The target is the DNA mismatch repair protein Mlh1 C-terminal domain-containing protein from Strongyloidea.

Target sequence: MAFEASAECQNRELFRSLTFVGCVSPSTMLLQFGTGLYIIQLRNVLKELFYQTLIFSFGNFGSFKLAESGANLLELLQLAGLESENESGLLWDANGIVWQKAEGFRFPVAALELLESQAAMLNDYFSLQIARPDGAEQGADGLRHLALVTLPSIIDGYTPQMEGLPALALSLVNDVDWEEEEACFDSVCRALAEFFVIKEEFCDGDRLSGLEEGGAPWLAVIRDLLVPRVKSHLVPPDSLRDGTSRLADLHDLYKVFERC

Starting minibinder sequence: GLQYKIDGVNAILDETIERAPPLKAKAMRRLAAGEDEDQVYADQDRDNEILLAAFPREAVAFVTEAGKEDKAEARNQ

Folding the sequences together gives this model.
Amino acid sequence: MAFEASAECQNRELFRSLTFVGCVSPSTMLLQFGTGLYIIQLRNVLKELFYQTLIFSFGNFGSFKLAESGANLLELLQLAGLESENESGLLWDANGIVWQKAEGFRFPVAALELLESQAAMLNDYFSLQIARPDGAEQGADGLRHLALVTLPSIIDGYTPQMEGLPALALSLVNDVDWEEEEACFDSVCRALAEFFVIKEEFCDGDRLSGLEEGGAPWLAVIRDLLVPRVKSHLVPPDSLRDGTSRLADLHDLYKVFERC
Amino acid sequence: GLQYKIDGVNAILDETIERAPPLKAKAMRRLAAGEDEDQVYADQDRDNEILLAAFPREAVAFVTEAGKEDKAEARNQ
């Protein structure tokens, strides 16, 4: 997807000139722009930030090595099936769920073959390394050991939540258009962007954001790392207006506190 | 809902604005009493800064609590 100049013009002033006020949660932020106080839904803002970062850094990523020689892709896909059962779990669950999900038995093999067949491209363009461990069996039997070894490093100092790996693995299998090159690169970027978004369900329990005591690591990441990057790099699409609401006009607040 | 958050934030805003006249009156009484102008203005600037900094914290706290109530209501529906 190419960025449109019209999207830049329509939202640019807000996202470039905002003042961070605080986060009510990892997905909801208060900000000031002009005389207005706004509430904004961060998930789509961050998804777009990460998507644009992936597009602009294409082919030039550093890499982040996963611990313990990587994450087993069969296990990730099994976890994703269980986690997405409420949506359409029939596609992804090979583990003793109703027999029609046992077609996932064949699907996990085909999914692993697909990911391995694309491993060179994913590594070359996205620093997303998929490989069998050293000493793994050749042929189809070794596919059960196929591992995700590295992820792209897209923003210095930012470590994504690893709880999102099952959904990423599933998305690479289901949501990427492997047949057309431009659409493939776009859909891989979108899958990765969704993975990189900070998710409230993967953060430590609820705490009031913006409070000085009990500061959460995700607050510091949003305030000090991601928001500054939004201000300097994001070309906001029109759709981000849907997640932005004005709460108050602060004009009088700044006027009434004058010197005698 | 969103309207509840708007109403609550504006109530906090109105409360904060209502704190300005007493601070101004305090500064004016000190000036009339002949206190040093530089000191009165420095104290006024500090008091104003404290209240202006408090508003965003109170707004965040209110919206956070309202969000918890929205989730609780959704579960009970």
């Amino acid at each position: 997807m190419a960025f449109e100049a019209s999207a830049e013009c329509q939202n640019r002033e807000l996202f470039r000139s905002l003042t961070f006020v605080g986060c009510v949660s990892p997905s909801t932020m208060l900000l000031q722009f002009g005389t207005g106080l706004y509430i904004i839904q961060l998930r789509n803002v961050l998804k777009e930030l990460f998507y644009q970062t992936l597009i602009f850094s294409f082919g030039n990523f550093g890499s982040f090595k996963l611990a313990e020689s990587g994450a087993n892709l069969l296990e990730l896909l099994q976890l994703a099936g269980l986690e997405s059962e409420n949506e359409s779990g029939l596609l992804w669950d090979a583990n003793g769920i109703v027999w029609q999900k046992a077609e996932g038995f064949r699907f996990p093999v085909a999914a692993l073959e697909l990911l391995e067949s694309q491993a060179a491209m994913l590594n070359d363009y996205f620093s997303l390394q998929i490989a069998r461990p050293d000493g793994a069996e050749q042929g189809a039997d070794g596919l059960r050991h196929l591992a995700l070894v590295t992820l792209p490093s897209i923003i210095d100092g930012y470590t994504p939540q690893m709880e999102g790996l099952p959904a990423l693995a599933l998305s690479l299998v289901n949501d990427v258009d492997w047949e057309e090159e431009e659409a493939c690169f776009d859909s891989v970027c979108r899958a990765l962007a969704e993975f990189f978004v900070i998710k409230e369900e993967f953060c430590d329990g609820d705490r009031l954001s913006g409070l000085e005591e009990g500061g959460a690591p995700w607050l510091a990441v949003i305030r000090d790392l991601l928001v500054p990057r939004v201000k300097s790099h994001l070309v906001p699409p029109d759709s981000l207006r849907d997640g932005t609401s004005r709460l108050a006009d602060l004009h009088d607040l700044y006027k009434v506190f004058e010197r005698c | 809902g969103l309207q509840y958050k708007i109403d609550g934030v504006n109530a906090i805003l109105d409360e904060t604005i209502e704190r300005a006249p007493p601070l101004k009156a305090k500064a004016m009484r000190r000036l009339a009493a002949g206190e040093d102008e530089d000191q009165v203005y420095a104290d006024q600037d500090r008091d104003n800064e404290i209240l202006l900094a408090a508003f965003p914290r109170e707004a965040v706290a209110f919206v956070t609590e309202a969000g918890k109530e929205d989730k609780a209501e959704a579960r009970n529906q």

All structures and binding outcomes here are computed predictions, not measurements.

What does N48Y, in the binder's second helix, do?

Predicted affinity stays about the same. Binder N48 lies against target F257 and hydrogen-bonds to its backbone. Tyrosine still touches F257, reaches target V256, and bonds instead to the backbone of V256 and E258. Meanwhile, binder Q44 loses target R259 and C260, and binder T16 loses F257. The gains and losses may cancel, and the starting design remains the baseline.

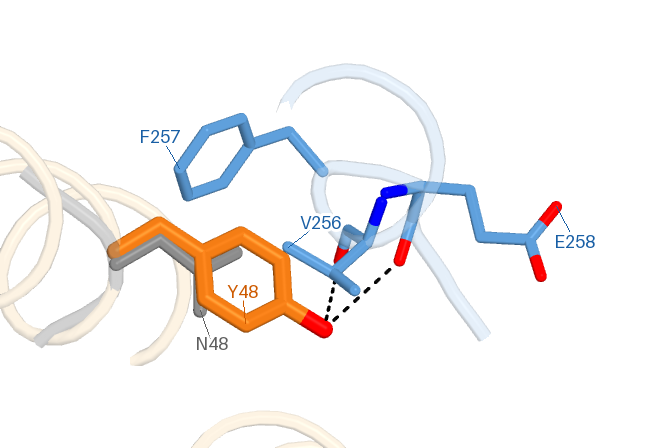
N48Y beside target V256, F257 and E258, with the old side chain in gray, the new one in orange and target residues in blue. Here and below, any dashes link polar atoms that lie close in one sampled model; some don't hold up in repeat predictions, and the text doesn't count them.

What happens with E65D, farther along the second helix?

The mutant is expected to be a much weaker binder and is set aside. Binder E65 has no consistent contact with the target, yet with aspartate the binder cannot be placed reliably. The contacts do not explain this. Aspartate keeps the charge but is shorter and less suited to a helix, so an effect on the binder's own fold is possible.

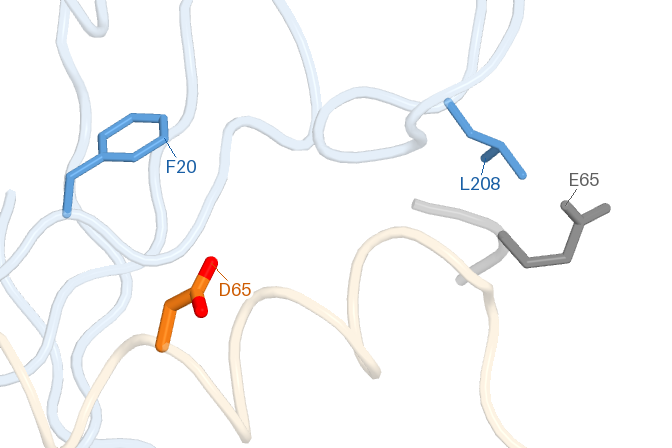
E65D, overlaid on the baseline's pose, with target F20 and L208.

How does P21R+Q44F, with a change in each helix, fare?

Predicted affinity rises, and this mutant becomes the baseline. Binder Q44 touches target R259 and hydrogen-bonds to the backbone of C260, while phenylalanine gives up that bond and lies across target F257, E258 and R259. Binder P21 has no regular partner, and R21 only grazes target V256. Elsewhere, binder K24 gains hydrogen bonds to the backbone of target K255 and E258, while binder T16, I17 and L52 lose some packing. The ring may cover the target's C-terminal end better, and removing proline may steady the first helix, but neither change is tested alone.

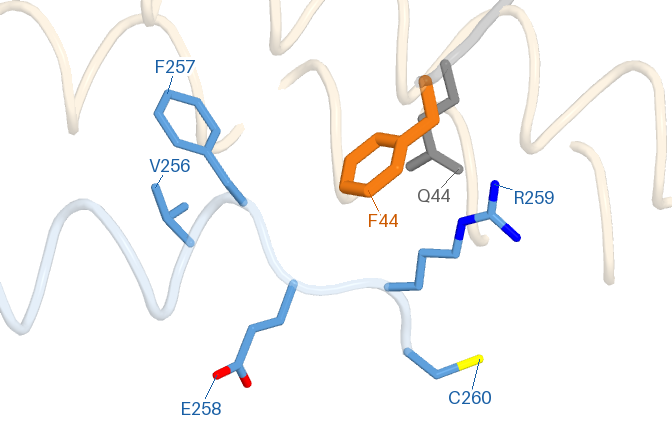
Q44F with target V256, F257, E258, R259 and C260.

What is the effect of K24G, in the first helix?

Predicted affinity falls sharply, so lysine stays. Binder K24 hydrogen-bonds to the backbone of target K255 and E258 and rests against C260. Glycine keeps none of this, and the bond from binder N48 to target F257 also disappears, although binder L52 regains target L253. The likely cost is a looser hold on the backbone where the target's last helix ends, perhaps compounded by glycine's flexibility.

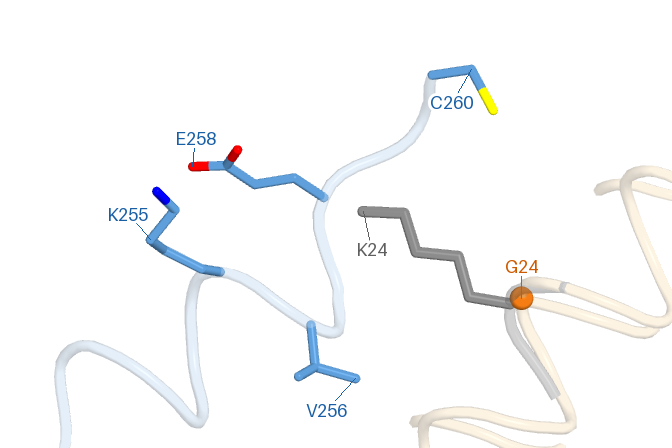
K24G with target K255, V256, E258 and C260.

Where does Y41I+N48D, both in the second helix, lead?

It gives a far weaker predicted binder, and neither change is kept. Binder Y41 lies against target R259, which the shorter isoleucine hardly reaches. Binder D48 still touches target F257 but lacks asparagine's bond to its backbone. Binder K24 also loses its bond to target K255, and binder F44 its contact with E258, while binder L52 picks up target L253. This mutant alone cannot show how much each change costs.

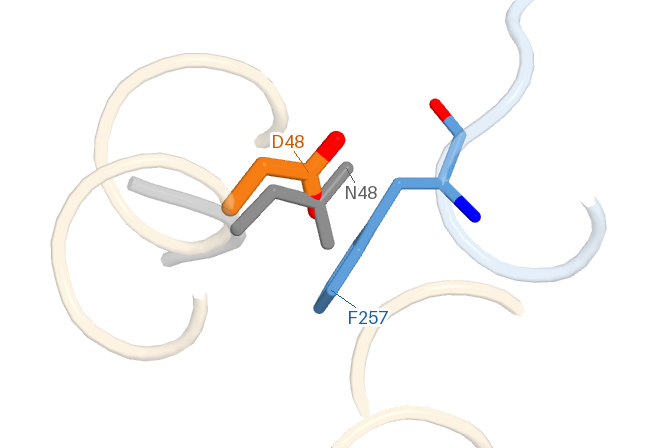
The N48D change of Y41I+N48D, with target F257.

What does N48D do by itself?

Predicted affinity falls, and the baseline keeps N48. Contact with target F257 survives, but the backbone hydrogen bond does not. Asparagine's amide can donate a hydrogen bond to a carbonyl oxygen, whereas charged aspartate cannot. A need for a donor here would also fit the tolerated tyrosine. The drop is smaller than with Y41I+N48D, suggesting that Y41I adds to the damage in that pair.

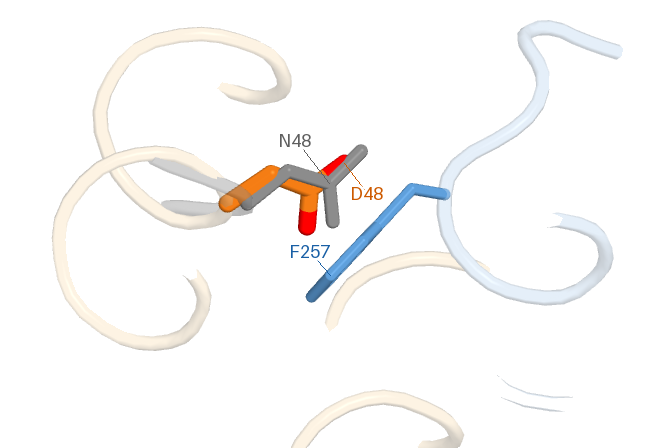
N48D with target F257.

How does G67D, late in the second helix, compare?

This mutant is expected to be a stronger binder, and the change is carried forward. Binder G67 makes no lasting contact, whereas aspartate rests against V24 on a target strand. No salt bridge appears, so the benefit may come from the added contact, or from replacing a flexible glycine within a helix, more than from the charge.

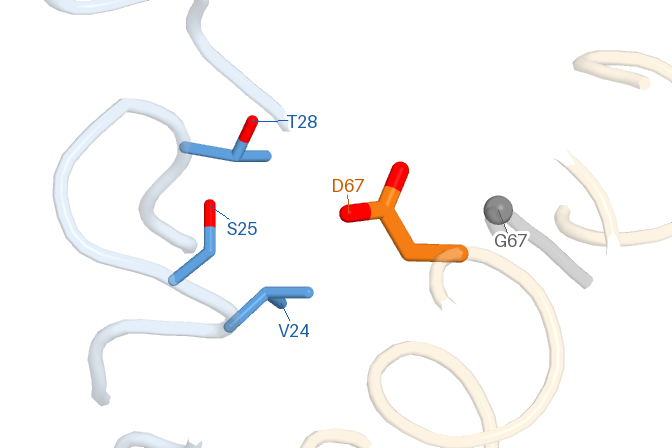
G67D with target V24, S25 and T28.

What comes of P56L, in the middle of the second helix?

Predicted affinity rises, and L56 joins the baseline. Binder P56 only brushes target V21, while leucine settles against V21 and Q32 on the target's strands. Binder K24 adds a bond to the backbone of target V256, although binder A20 and L51 lose target F257, and binder F55 loses L253. Leucine probably fills this spot better, and it also restores the backbone hydrogen-bond donor that proline denies a helix.

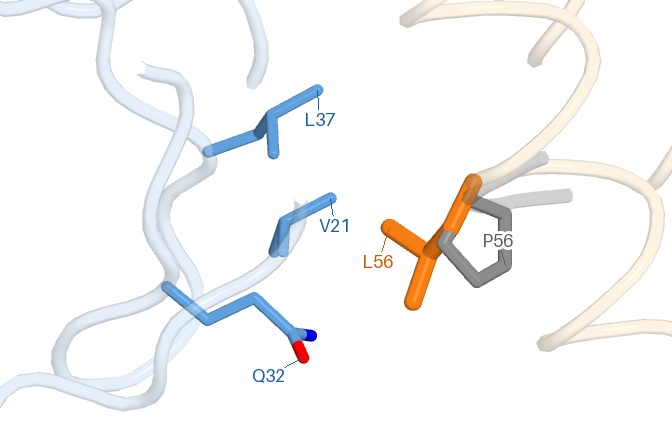
P56L with target V21, Q32 and L37.

How does the design respond to K24N?

Predicted affinity barely moves, and K24 is retained. Lysine now bonds to the backbone of target K255, V256 and E258 and touches V256 and C260. Asparagine keeps just the bond to V256. Set beside K24G, this suggests that a side chain able to hydrogen-bond to this backbone matters more than a positive charge.

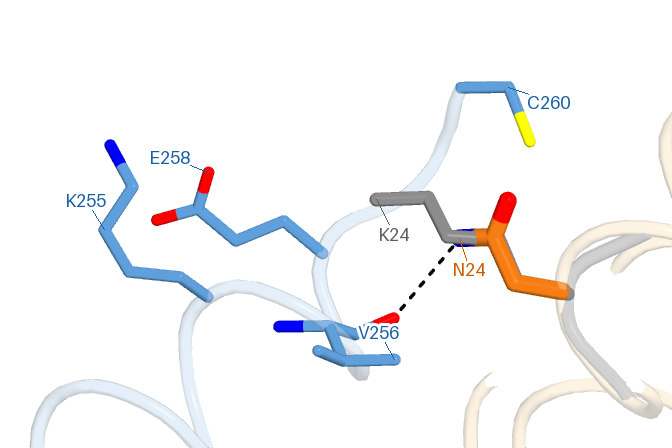
K24N with target K255, V256, E258 and C260.

What about L56M?

The mutant is expected to bind about as well as the baseline, which keeps leucine. Methionine holds on to target V21 but loses leucine's contact with Q32, while binder L52 gains target Y254. Either of these helix-friendly, nonpolar side chains seems to serve here.

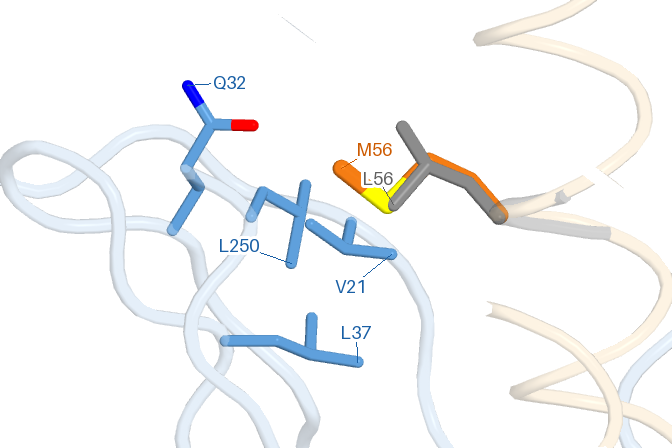
L56M with target V21, Q32, L37 and L250.

What does V60W, a turn farther along the second helix, do?

Predicted affinity holds level, and the change is not adopted. Binder V60 touches target L30. Tryptophan keeps that contact, spreads onto target G22, C23, G210 and L211, and hydrogen-bonds to the backbone of C23. There appears to be room for a large ring, but the contacts do not explain why filling it brings no gain.

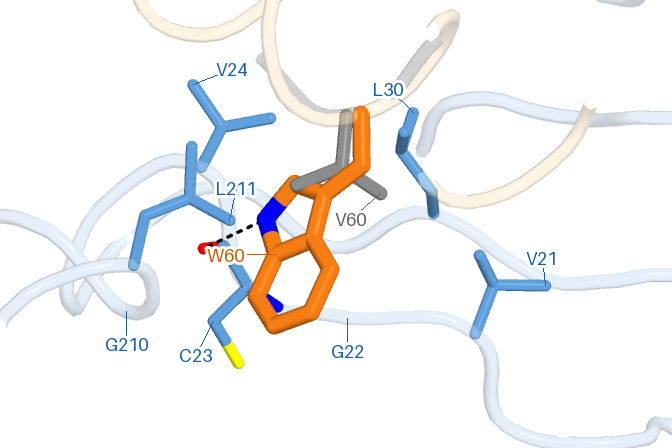
V60W with target V21, G22, C23, V24, L30, G210 and L211.

How does L23F+F44N, spanning both helices, turn out?

There is little difference in predicted affinity, so the baseline stands. Binder position 23 has no regular target partner as either leucine or phenylalanine. Binder F44 covers target F257, E258 and R259, while asparagine merely skims F257, and binder N48 loses its backbone bond to that residue. These losses leave the level outcome unexplained. They also caution against crediting F44 alone for the gain from P21R+Q44F, or treating the N48 bond as indispensable.

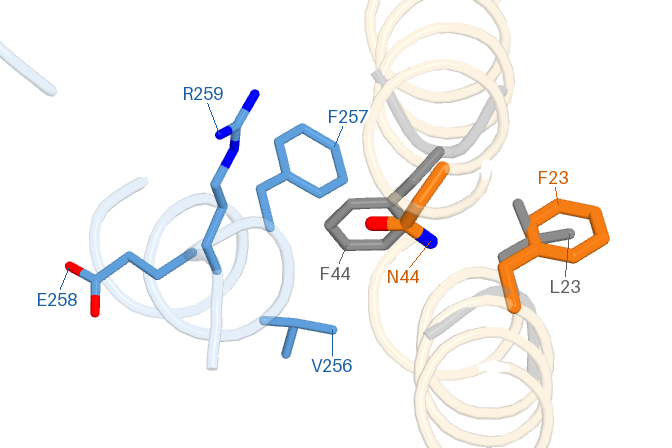
L23F+F44N with target V256, F257, E258 and R259.

What follows from L31K, in the first helix?

The mutant is predicted to be neither a stronger nor a weaker binder, and L31 stays. Leucine and lysine both make only glancing contact with target C260. The position appears to sit at the rim of the interface, where a charged tip can stay in water.

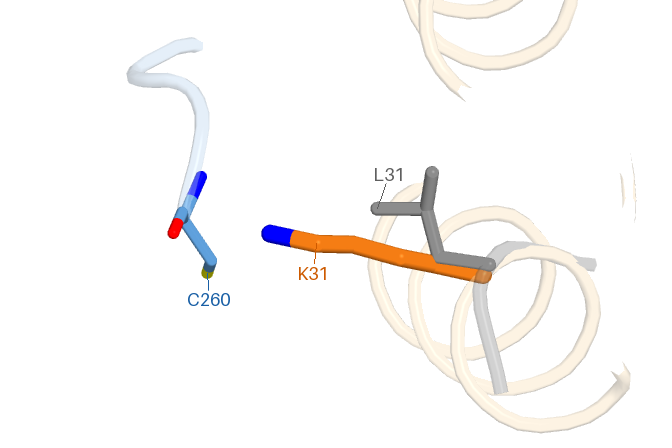
L31K with target C260.

How does V60L perform?

Predicted affinity is essentially unchanged, so valine remains. Binder V60 meets only target L30, while leucine also reaches G22, V24 and L211. As with tryptophan, a wider footprint brings no benefit, which suggests that valine already supplies the nonpolar contact this spot needs.

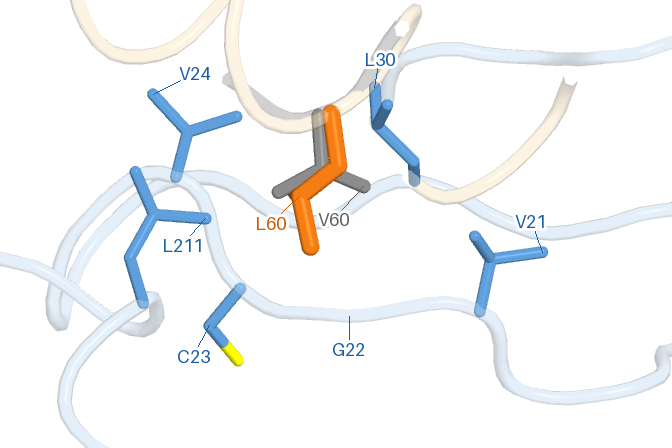
V60L with target V21, G22, C23, V24, L30 and L211.

What is the result of K71N, toward the end of the second helix?

Expected binding strength is much the same, and the baseline is kept. Binder K71 hydrogen-bonds to target S25 and forms a salt bridge with E200, whereas asparagine makes no persistent contact. Polar pairings at an interface edge compete with water, which may be why these count for so little.

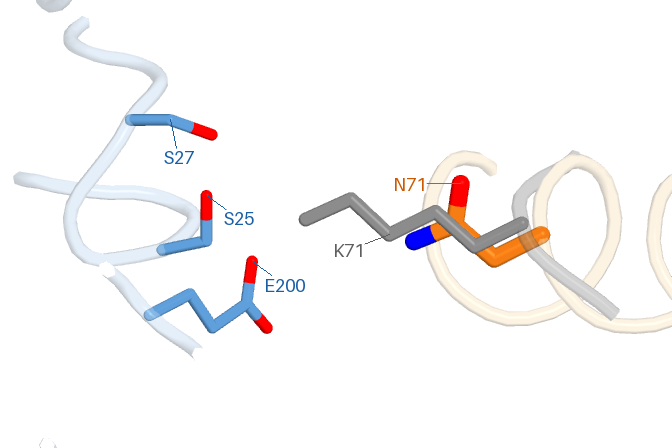
K71N with target S25, S27 and E200.

What happens when K71E reverses the charge at that position?

Predicted affinity again holds steady, and lysine stays. Glutamate puts a negative charge near target E200, lysine's former partner, but finds a salt bridge with target R207. Binder V63 also loses target L30. The new pairing may offset the repulsion, though K71N suggests more simply that this position contributes little.

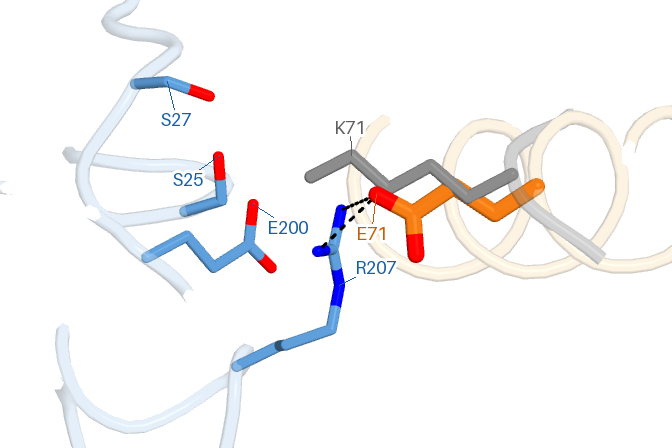
K71E with target S25, S27, E200 and R207.

Which design comes out best overall?

It is the starting design with P21R+Q44F+P56L+G67D, which is expected to be a much stronger binder than the start.

Final sequence: GLQYKIDGVNAILDETIERARPLKAKAMRRLAAGEDEDQVYADFDRDNEILLAAFLREAVAFVTEADKEDKAEARNQ

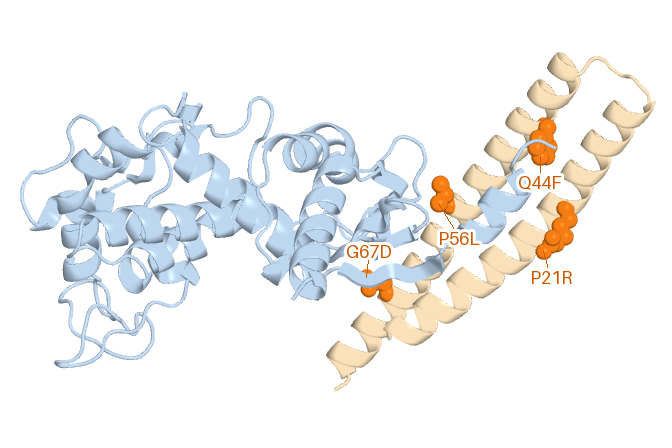
The whole final complex, with the target in pale blue, the binder in pale orange and the side chains that differ from the start as orange spheres.

What does this target want from a binder?

The predictions favor a pair of helices that holds the target's C-terminal end while covering the neighboring strands. At that end, they favor side chains that can donate hydrogen bonds to the backbone from target K255 to E258: lysine or asparagine at binder position 24, and asparagine or tyrosine at 48. Target R259 is met by the ring of binder Y41 and a salt bridge from binder D45. Binder F44 adds cover there and is favored together with R21, though its own share is uncertain.

On the strands, the predictions favor leucine or methionine at binder position 56, against target V21, and aspartate over glycine at binder position 67, against target V24. Valine is enough at binder position 60, and binder positions 31 and 71 tolerate the changes tried. The modelled interface also rests on contacts that no mutant tests directly: binder I6, V9 and N10 with target L247, binder L13 and I17 with target L253, and binder F55 with target L37 and L250.

The predictions disfavor glycine at binder position 24, aspartate at 48 or 65, proline at 56, and probably isoleucine at 41. They also give no reason to add bulk merely to touch more of the target.